# Editing an antibody Fv against a ribonuclease P protein

The target was the ribonuclease P protein component from Rhodospirillales.

Target sequence: MPANFQSGVAILSSLVFRNHKISIPRLKRRKCFVRIARHGKKYATPSVVLQAWQRTNVTEKNADEEKTRLASSPRIGYTVTRKVGNAVTRNRVKRRLRAAADQVMLRYARLNTDFVLIGRAGTINRPFEKVVADLKSALIKLNCHRD

Starting Fv, numbered sequentially along each chain: VH: QVQLQQSDAELVKPGASVKISCKASGYNLVLIDVHWVKQKPEQGLEWIGYIFPPAGYTKYNEKFKGKATLTADKSSSTAYMQLNSLTSEDSAVYFCKMPDVLYWGQGTTLTVSS VL: DIVMTQSQKFMSTSLGNRVSVTCKASQNVLYLLAWFQQKPGQSPKTLIYSATKRSSGVPDRFTGSGSGTDFTLTINNVQSEDLAEYFCQQYYDLPETFGGGTKLEIK

A model of the two together, with the target as the first chain:
């Protein structure tokens, strides 16, 4: 089913954010994922486990505004364990989590914080608007929701 | 498309409380942020606060803490704003809106008169 | 709080002309800026969201541009029904804040 046959929330949120030129940096290095898993906080929802780790880095004093903004930006990694399913299933879960993060994280994620979104079996078929709500709820629960 | 329907205009006495409702057609309002805005002639628009019903999460403009209370009823998919200890300064049009300013309710006119 | 400034409170133009309404944010709001139109006695109507995207049903003579701190709403081929007040709003940070409005008059 095309995504635009989904609930009004999913369609509305997608329309609001479709013309983004600014994206949140991706975490890709294994050492970042290990650090966040080891030292961060986590919260589990039906569709996602959210991990968060507050960075302690201090921005260089004379850095310009763009360099300061990039240094303070949230960063996001995605992972799905093999127990969720085969490669096709795991890629579908990652796509759903990325879509939810595109709607939630730029506006609501706390600065100077690294996040990992961990896919679950529940991610597969949960209505997309509830995946989005779960992610926002997890941000709030971890005290990583900025206003 | 999505339409936000608010409760009817209110005429109340100073010191009273009022509860304004907001309900979306074609969408479950209790899955998203619902924002509230006050508009007075000459004073422009002021953001009051929002509620995110799935987590029971509210945020208020400091100016409206103690004045406004935001709630939602999941069974009726309706958001509410209660205004307490009303004075003539609370006479205004109040709007609910969905996040990111896409849709506004039709407004609820509140008149506080002795 | 992020201050949104619309430096022109009133603008006057003639039918068919092009007019630009400006809005400046006191700090970077990325593209999370909307424009809305409000006619006397009516609720606001969203014209532009995400700085540049027209809302459904909005004529293509309305265009939005800018990002970061400087934003413009351009109305091409101004029509009589465009007599209204125009507000910008940022929704990047709380409290959400509004420009003071620009009233467009048609000569």
């Amino acid at each position: 089913m095309p995504a635009n046959f989904q609930s009004g929330v999913a369609i509305l949120s997608s329309l609001v954010f479709r013309n983004h030129k600014i994206s949140i940096p991706r975490l890709k290095r294994r050492k970042c994922f290990v650090r966040i898993a080891r030292h961060g906080k986590k919260y589990a929802t039906p569709s996602v486990v959210l991990q968060a780790w507050q960075r302690t880095n201090v921005t260089e004093k004379n850095a310009d505004e763009e360099k300061t903004r990039l240094a303070s930006s949230p960063r996001i990694g995605y992972t799905v364990t093999r127990k969720v399913g085969n490669a096709v299933t795991r890629n579908r879960v990652k796509r759903r989590l990325r879509a939810a993060a595109d709607q939630v994280m730029l506006r609501y994620a706390r600065l100077n914080t690294d996040f990992v979104l961990i896919g679950r079996a529940g991610t597969i078929n949960r209505p997309f608007e509830k995946v989005v709500a779960d992610l926002k709820s997890a941000l709030i629960k971890l005290n990583c929701h900025r206003d | 498309q999505v339409q936000l329907q608010q409760s009817d205009a209110e005429l109340v006495k100073p010191g009273a409380s009022v509860k304004i409702s907001c309900k979306a057609s074609g969408y479950n309002l209790v899955l998203i942020d619902v924002h509230w805005v006050k508009q007075k002639p000459e004073q422009g628009l002021e953001w009051i606060g929002y509620i995110f019903p799935p987590a029971g999460y509210t945020k208020y403009n400091e100016k409206f803490k103690g004045k406004a209370t935001l709630t939602a009823d999941k069974s009726s998919s309706t958001a509410y704003m209660q205004l307490n200890s009303l004075t003539s300064e609370d006479s205004a049009v109040y709007f609910c809106k969905m996040p990111d300013v896409l849709y506004w309710g039709q407004g609820t006119t509140l008149t506080v008169s002795s | 709080d992020i201050v949104m400034t619309q430096s022109q409170k009133f603008m006057s133009t003639s039918l068919g002309n092009r007019v630009s309404v400006t809005c400046k944010a006191s700090q970077n709001v990325l593209y999370l800026l909307a424009w809305f139109q409000q006619k006397p006695g009516q609720s606001p109507k969203t014209l532009i969201y995400s700085a540049t995207k027209r809302s459904s049903g909005v004529p293509d003579r309305f265009t939005g541009s800018g990002s970061g701190t400087d934003f413009t709403l351009t109305i091409n081929n101004v029509q009589s029904e465009d007599l209204a007040e125009y507000f910008c709003q940022q929704y990047y940070d709380l409290p959400e804040t509004f420009g003071g409005g620009t009233k467009l008059e048609i000569k």

Every structure and effect described here was computed by a predictive model, not measured.

## 1. VH Y57N

Owing to VH Y57N, the predicted complex weakened sharply. The CDR-H2 tyrosine had rested against target I140 and H145 and hydrogen-bonded to D147. With asparagine, the Fv could not be placed reliably, so its new contacts are unknown. The shorter side chain probably could not replace both the ring's surface and the hydroxyl's reach. The starting design remained the current lead.

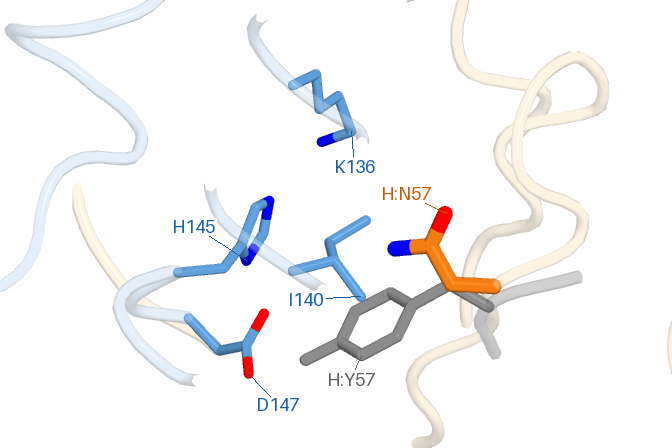
VH Y57N laid onto the earlier pose near target K136, I140, H145 and D147, with the old side chain gray, the new one orange and target residues blue. Only one of the repeated predictions is pictured each time, with dashes for its possible hydrogen bonds; a bond that most other predictions lack is treated as absent in the text.

## 2. VL D93S

The VL D93S variant outperformed the current lead in predicted binding and replaced it. In CDR-L3, aspartate had formed a salt bridge with target R146, whereas serine only grazed R107 and D147. The Fv shifted, and VL K53 lost touch with target N19. These contacts do not explain the gain.

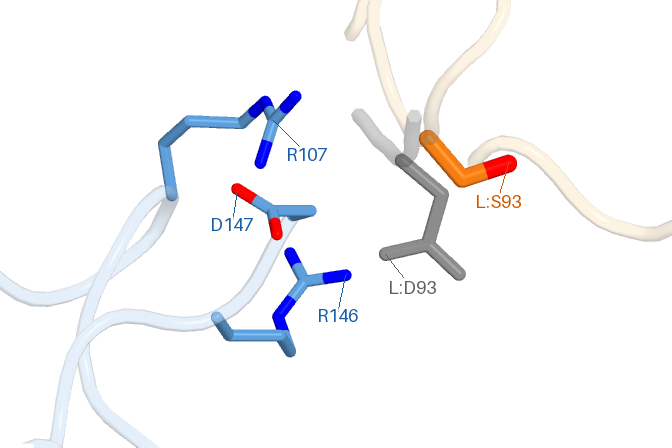
VL D93S beside target R107, R146 and D147.

## 3. VL L32Y

When VL L32Y was introduced, modelled binding was essentially unchanged. Both side chains at this CDR-L1 position lay against target R107. In the adjusted pose, VH Y50 gained a hydrogen bond to target D147, while VL Y92 lost backbone hydrogen bonds to target R107 and R146, perhaps an even trade. The edit was not kept.

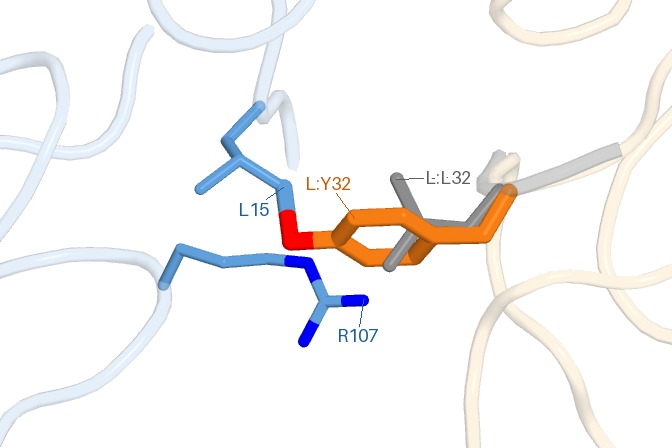
VL L32Y near target L15 and R107, with the old binder laid onto the new pose.

## 4. VH V101P

The model suggested that VH V101P left affinity where it was. The pose moved, but neither valine nor proline made lasting contact with the target, which may explain why CDR-H3 tolerated the more rigid residue. Valine stayed.

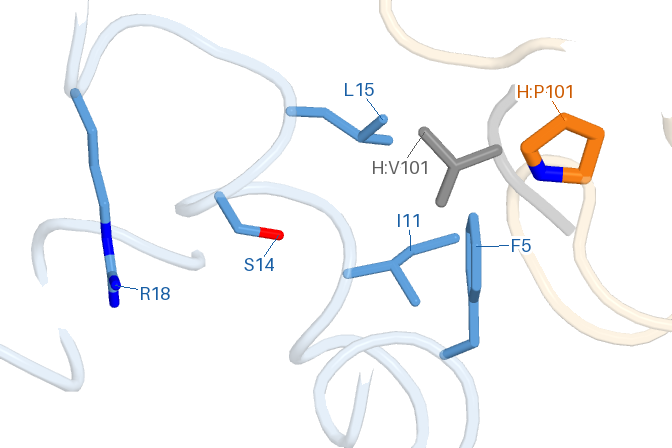
VH V101P with target F5, I11, S14, L15 and R18.

## 5. VH F52Y

Following VH F52Y, the complex showed greatly impaired predicted binding. The CDR-H2 phenylalanine had covered a helical patch formed by target A133, K136, S137 and I140. Tyrosine hydrogen-bonded to the A133 backbone but lost S137, and the Fv shifted. Around target R107, VL Y91 gained a contact and VL E96 a salt bridge, while VL Y92 lost a backbone hydrogen bond.

Making room for the hydroxyl plausibly disturbed a close fit against the helix, costing more than the new bonds returned. Phenylalanine was retained.

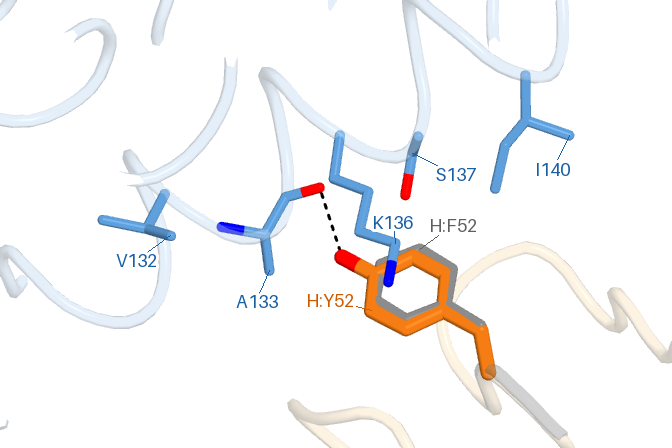
VH F52Y against target A133, K136, S137 and I140, with the old binder laid onto the new pose.

## 6. VL P95R

Owing to VL P95R, the modelled complex strengthened. Proline had made no consistent target contact, but arginine reached from CDR-L3 to target D147, where a positive side chain should suit the acidic surroundings.

The benefit may also have been indirect. As the Fv resettled, VH Y27 met target V9, VH D33 leaned against target Y108, and VH Y50 hydrogen-bonded to target D147. Salt bridges from VH D33 and VH K59 disappeared, as did a VL Y92 backbone hydrogen bond. The edit joined VL D93S in the current lead.

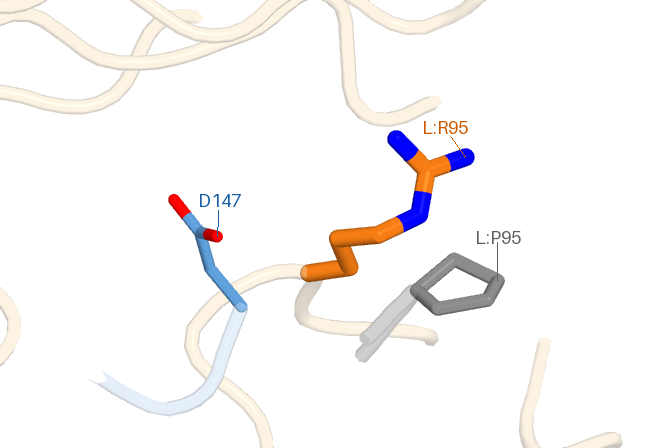
VL P95R beside target D147.

## 7. VH D33L

The VH D33L variant underperformed the current lead in predicted binding. In CDR-H1, leucine preserved aspartate's contact with target Y108 but could not supply its hydrogen bond. VH D100 bonded to that tyrosine instead, and new backbone hydrogen bonds elsewhere came with lost contacts at target I140, H145 and D147. The site seemed to prefer a polar residue, and aspartate stayed.

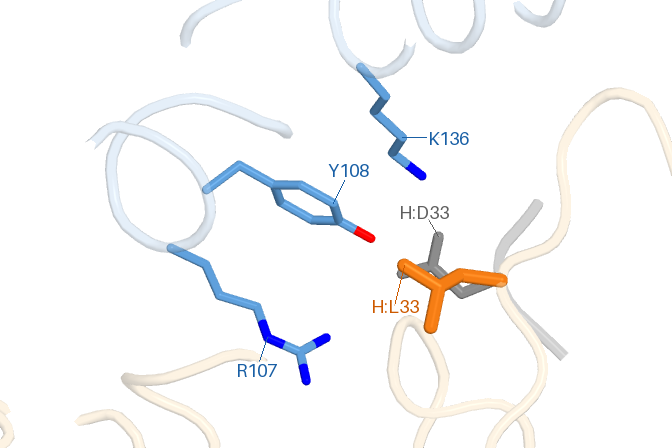
VH D33L near target R107, Y108 and K136.

## 8. VL L32I

When VL L32I was introduced, computed binding hardly changed. Leucine had touched target F17 and L106, while isoleucine touched L106 and R107. VL K53 regained target N19, but interactions with target V9, V16 and H20 were lost elsewhere. The different branching apparently just redistributed contacts, and the edit was dropped.

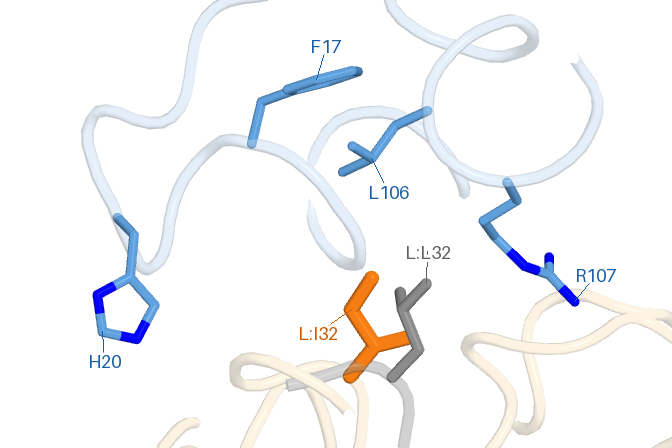
VL L32I among target F17, H20, L106 and R107.

## 9. VL Y49R

The model suggested that VL Y49R left affinity about the same. This framework tyrosine had leaned on target V16, whereas arginine found no stable partner. VL Y31 also lost its hydrogen bond to target H20. Neither interaction appeared essential, and the current lead stood.

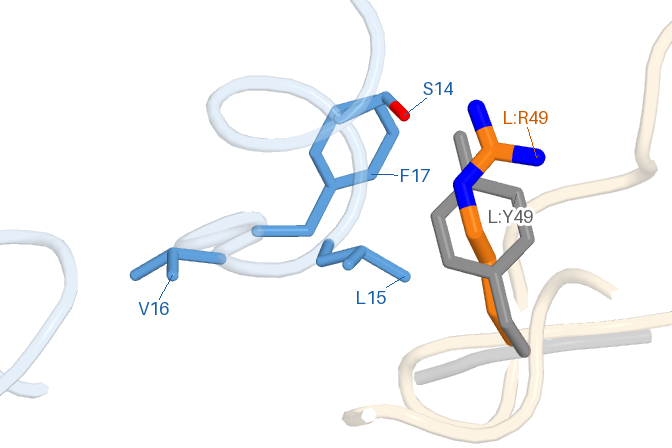
VL Y49R near target S14, L15, V16 and F17.

## 10. VL Y31R

Following VL Y31R, the complex showed similar predicted binding. The CDR-L1 tyrosine had contacted target H20, I22 and L106, with a hydrogen bond to H20. Arginine kept only I22, while VH V2 picked up target L12. Despite its neighbors, the ring seemed dispensable. The edit was not adopted.

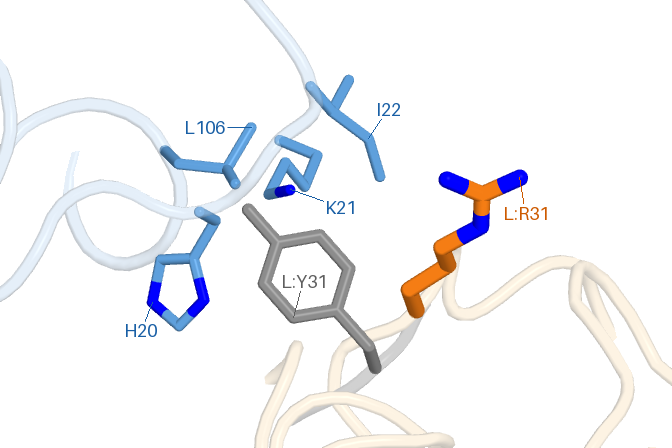
VL Y31R beside target H20, K21, I22 and L106.

## 11. VL Y31F

With VL Y31F, the modelled complex held together about as before. Phenylalanine kept the ring's contacts with target H20, I22 and L106 and added V16, while VH D33 regained a salt bridge to target K136. Losing the hydrogen bond to target H20 again brought no evident net cost. Tyrosine remained.

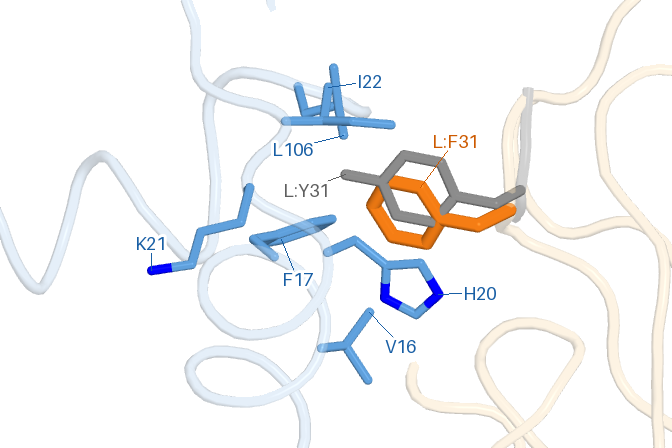
VL Y31F among target V16, H20, I22 and L106.

## 12. VH D33W

The VH D33W variant fell far below the current lead in predicted binding. Aspartate's hydrogen bond and contact with target Y108 vanished, and tryptophan found no lasting replacement. The pose changed, separating VH F52 from target A133 and VL L30 from target L106, and breaking the hydrogen bond between VH Y57 and target D147. Compared with leucine, the bulky ring probably added crowding to the loss of a polar partner. The edit was discarded.

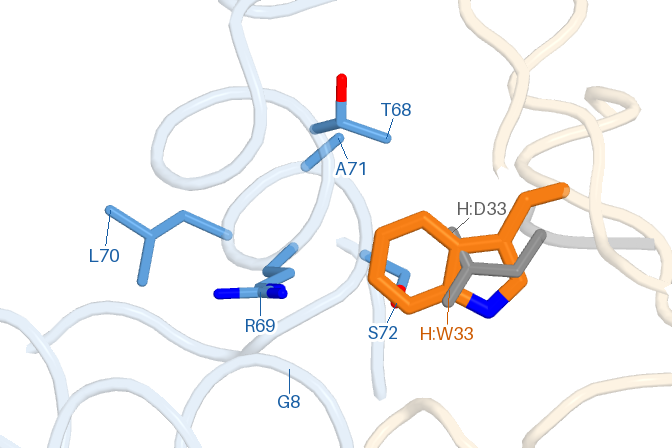
VH D33W with target G8, T68, R69, L70, A71 and S72, the old binder laid onto the new pose.

## 13. VH I32H/VH A55V/VL L32Y

When VH I32H/VH A55V/VL L32Y was introduced, predicted binding improved. In CDR-H1, histidine hydrogen-bonded to target E129, where isoleucine had lacked a regular partner. In CDR-H2, the larger valine kept alanine's contacts with target S137 and I140 and extended to K141. VL Y32 lay against target L106 and R107, where leucine had met F17 and L106.

Other contacts were exchanged too: VH D33 recovered its salt bridge to target K136, and the VL S50 backbone replaced VL Y31 in bonding to target H20. No single edit can take the credit, although VL L32Y alone had been neutral in an earlier design. All three entered the current lead.

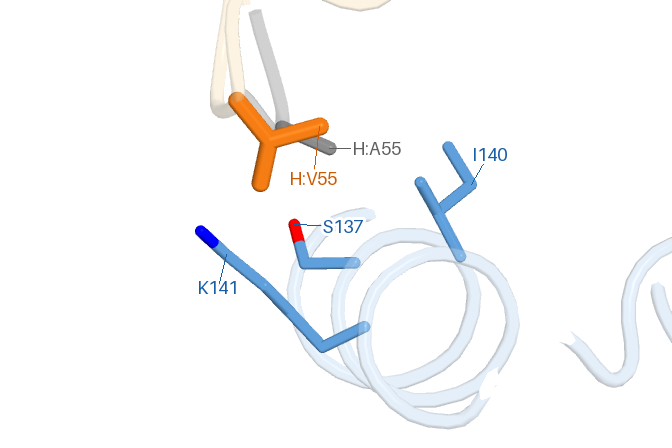
VH A55V beside target S137, I140 and K141.

## 14. VL K53N

The model suggested that VL K53N left affinity roughly level. The CDR-L2 lysine had rested on target N19, which the shorter asparagine only brushed, and VH V101 gained contact with target L12. The lysine's contribution was probably minor. The edit was not carried forward.

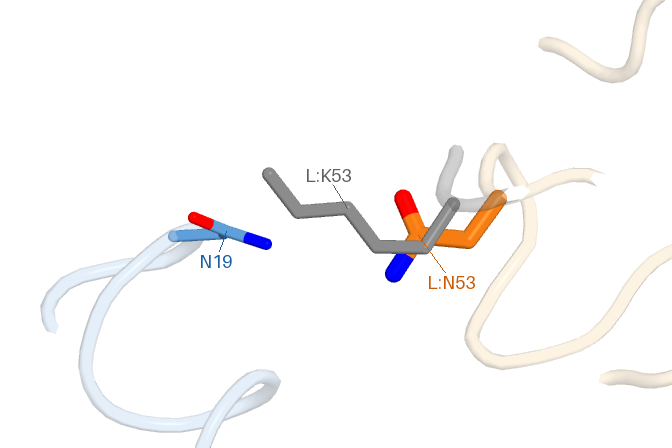
VL K53N beside target N19.

## 15. VL Y49M

Following VL Y49M, the complex showed essentially unchanged computed binding. Flexible methionine traded tyrosine's contact with target V16 for L12 and L15, one hydrophobic patch for another. As with arginine, the position appeared permissive, and the current lead was retained.

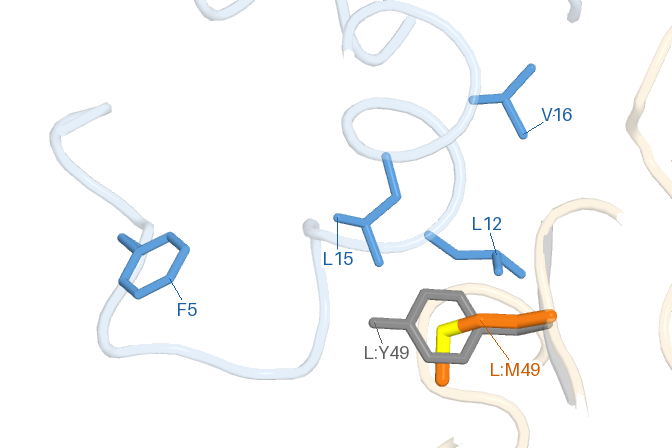
VL Y49M near target F5, L12, L15 and V16.

## The final design

The best design combined VH I32H/A55V with VL L32Y/D93S/P95R. Its predicted binding was far better than that of the starting Fv, and its interface was modelled with confidence.

Final sequence: VH: QVQLQQSDAELVKPGASVKISCKASGYNLVLHDVHWVKQKPEQGLEWIGYIFPPVGYTKYNEKFKGKATLTADKSSSTAYMQLNSLTSEDSAVYFCKMPDVLYWGQGTTLTVSS VL: DIVMTQSQKFMSTSLGNRVSVTCKASQNVLYYLAWFQQKPGQSPKTLIYSATKRSSGVPDRFTGSGSGTDFTLTINNVQSEDLAEYFCQQYYSLRETFGGGTKLEIK

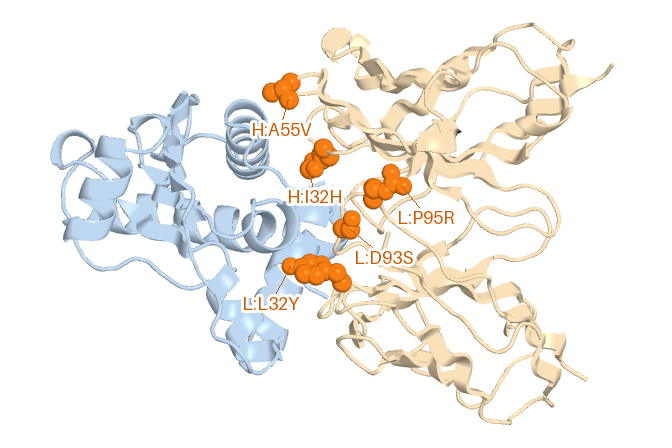
The final complex, with the target pale blue, the binder pale orange and side chains that differ from the start shown as orange spheres.

## What this target wants

The predictions favor an aromatic CDR-H2 against the target's A133 to K141 helical stretch and the loop beyond it. VH F52 covers the helix, while VH Y57 spans target I140, H145 and D147. Nearby, VH position 33 appears to need a small polar residue, with aspartate pairing with target Y108 and K136.

In CDR-L3, near target D147, the predictions favor VL S93 over aspartate and VL R95 over proline. They also favor VH H32, VH V55 and VL Y32 as a set, supplying a hydrogen bond to target E129 and side-chain contact with K141, L106 and R107.

VL positions 31, 49 and 53 and VH position 101 tolerated the edits tried without predicted gain. The changes to avoid are an added hydroxyl at VH F52, a short amide in place of VH Y57, and hydrophobic or bulky replacements for VH D33.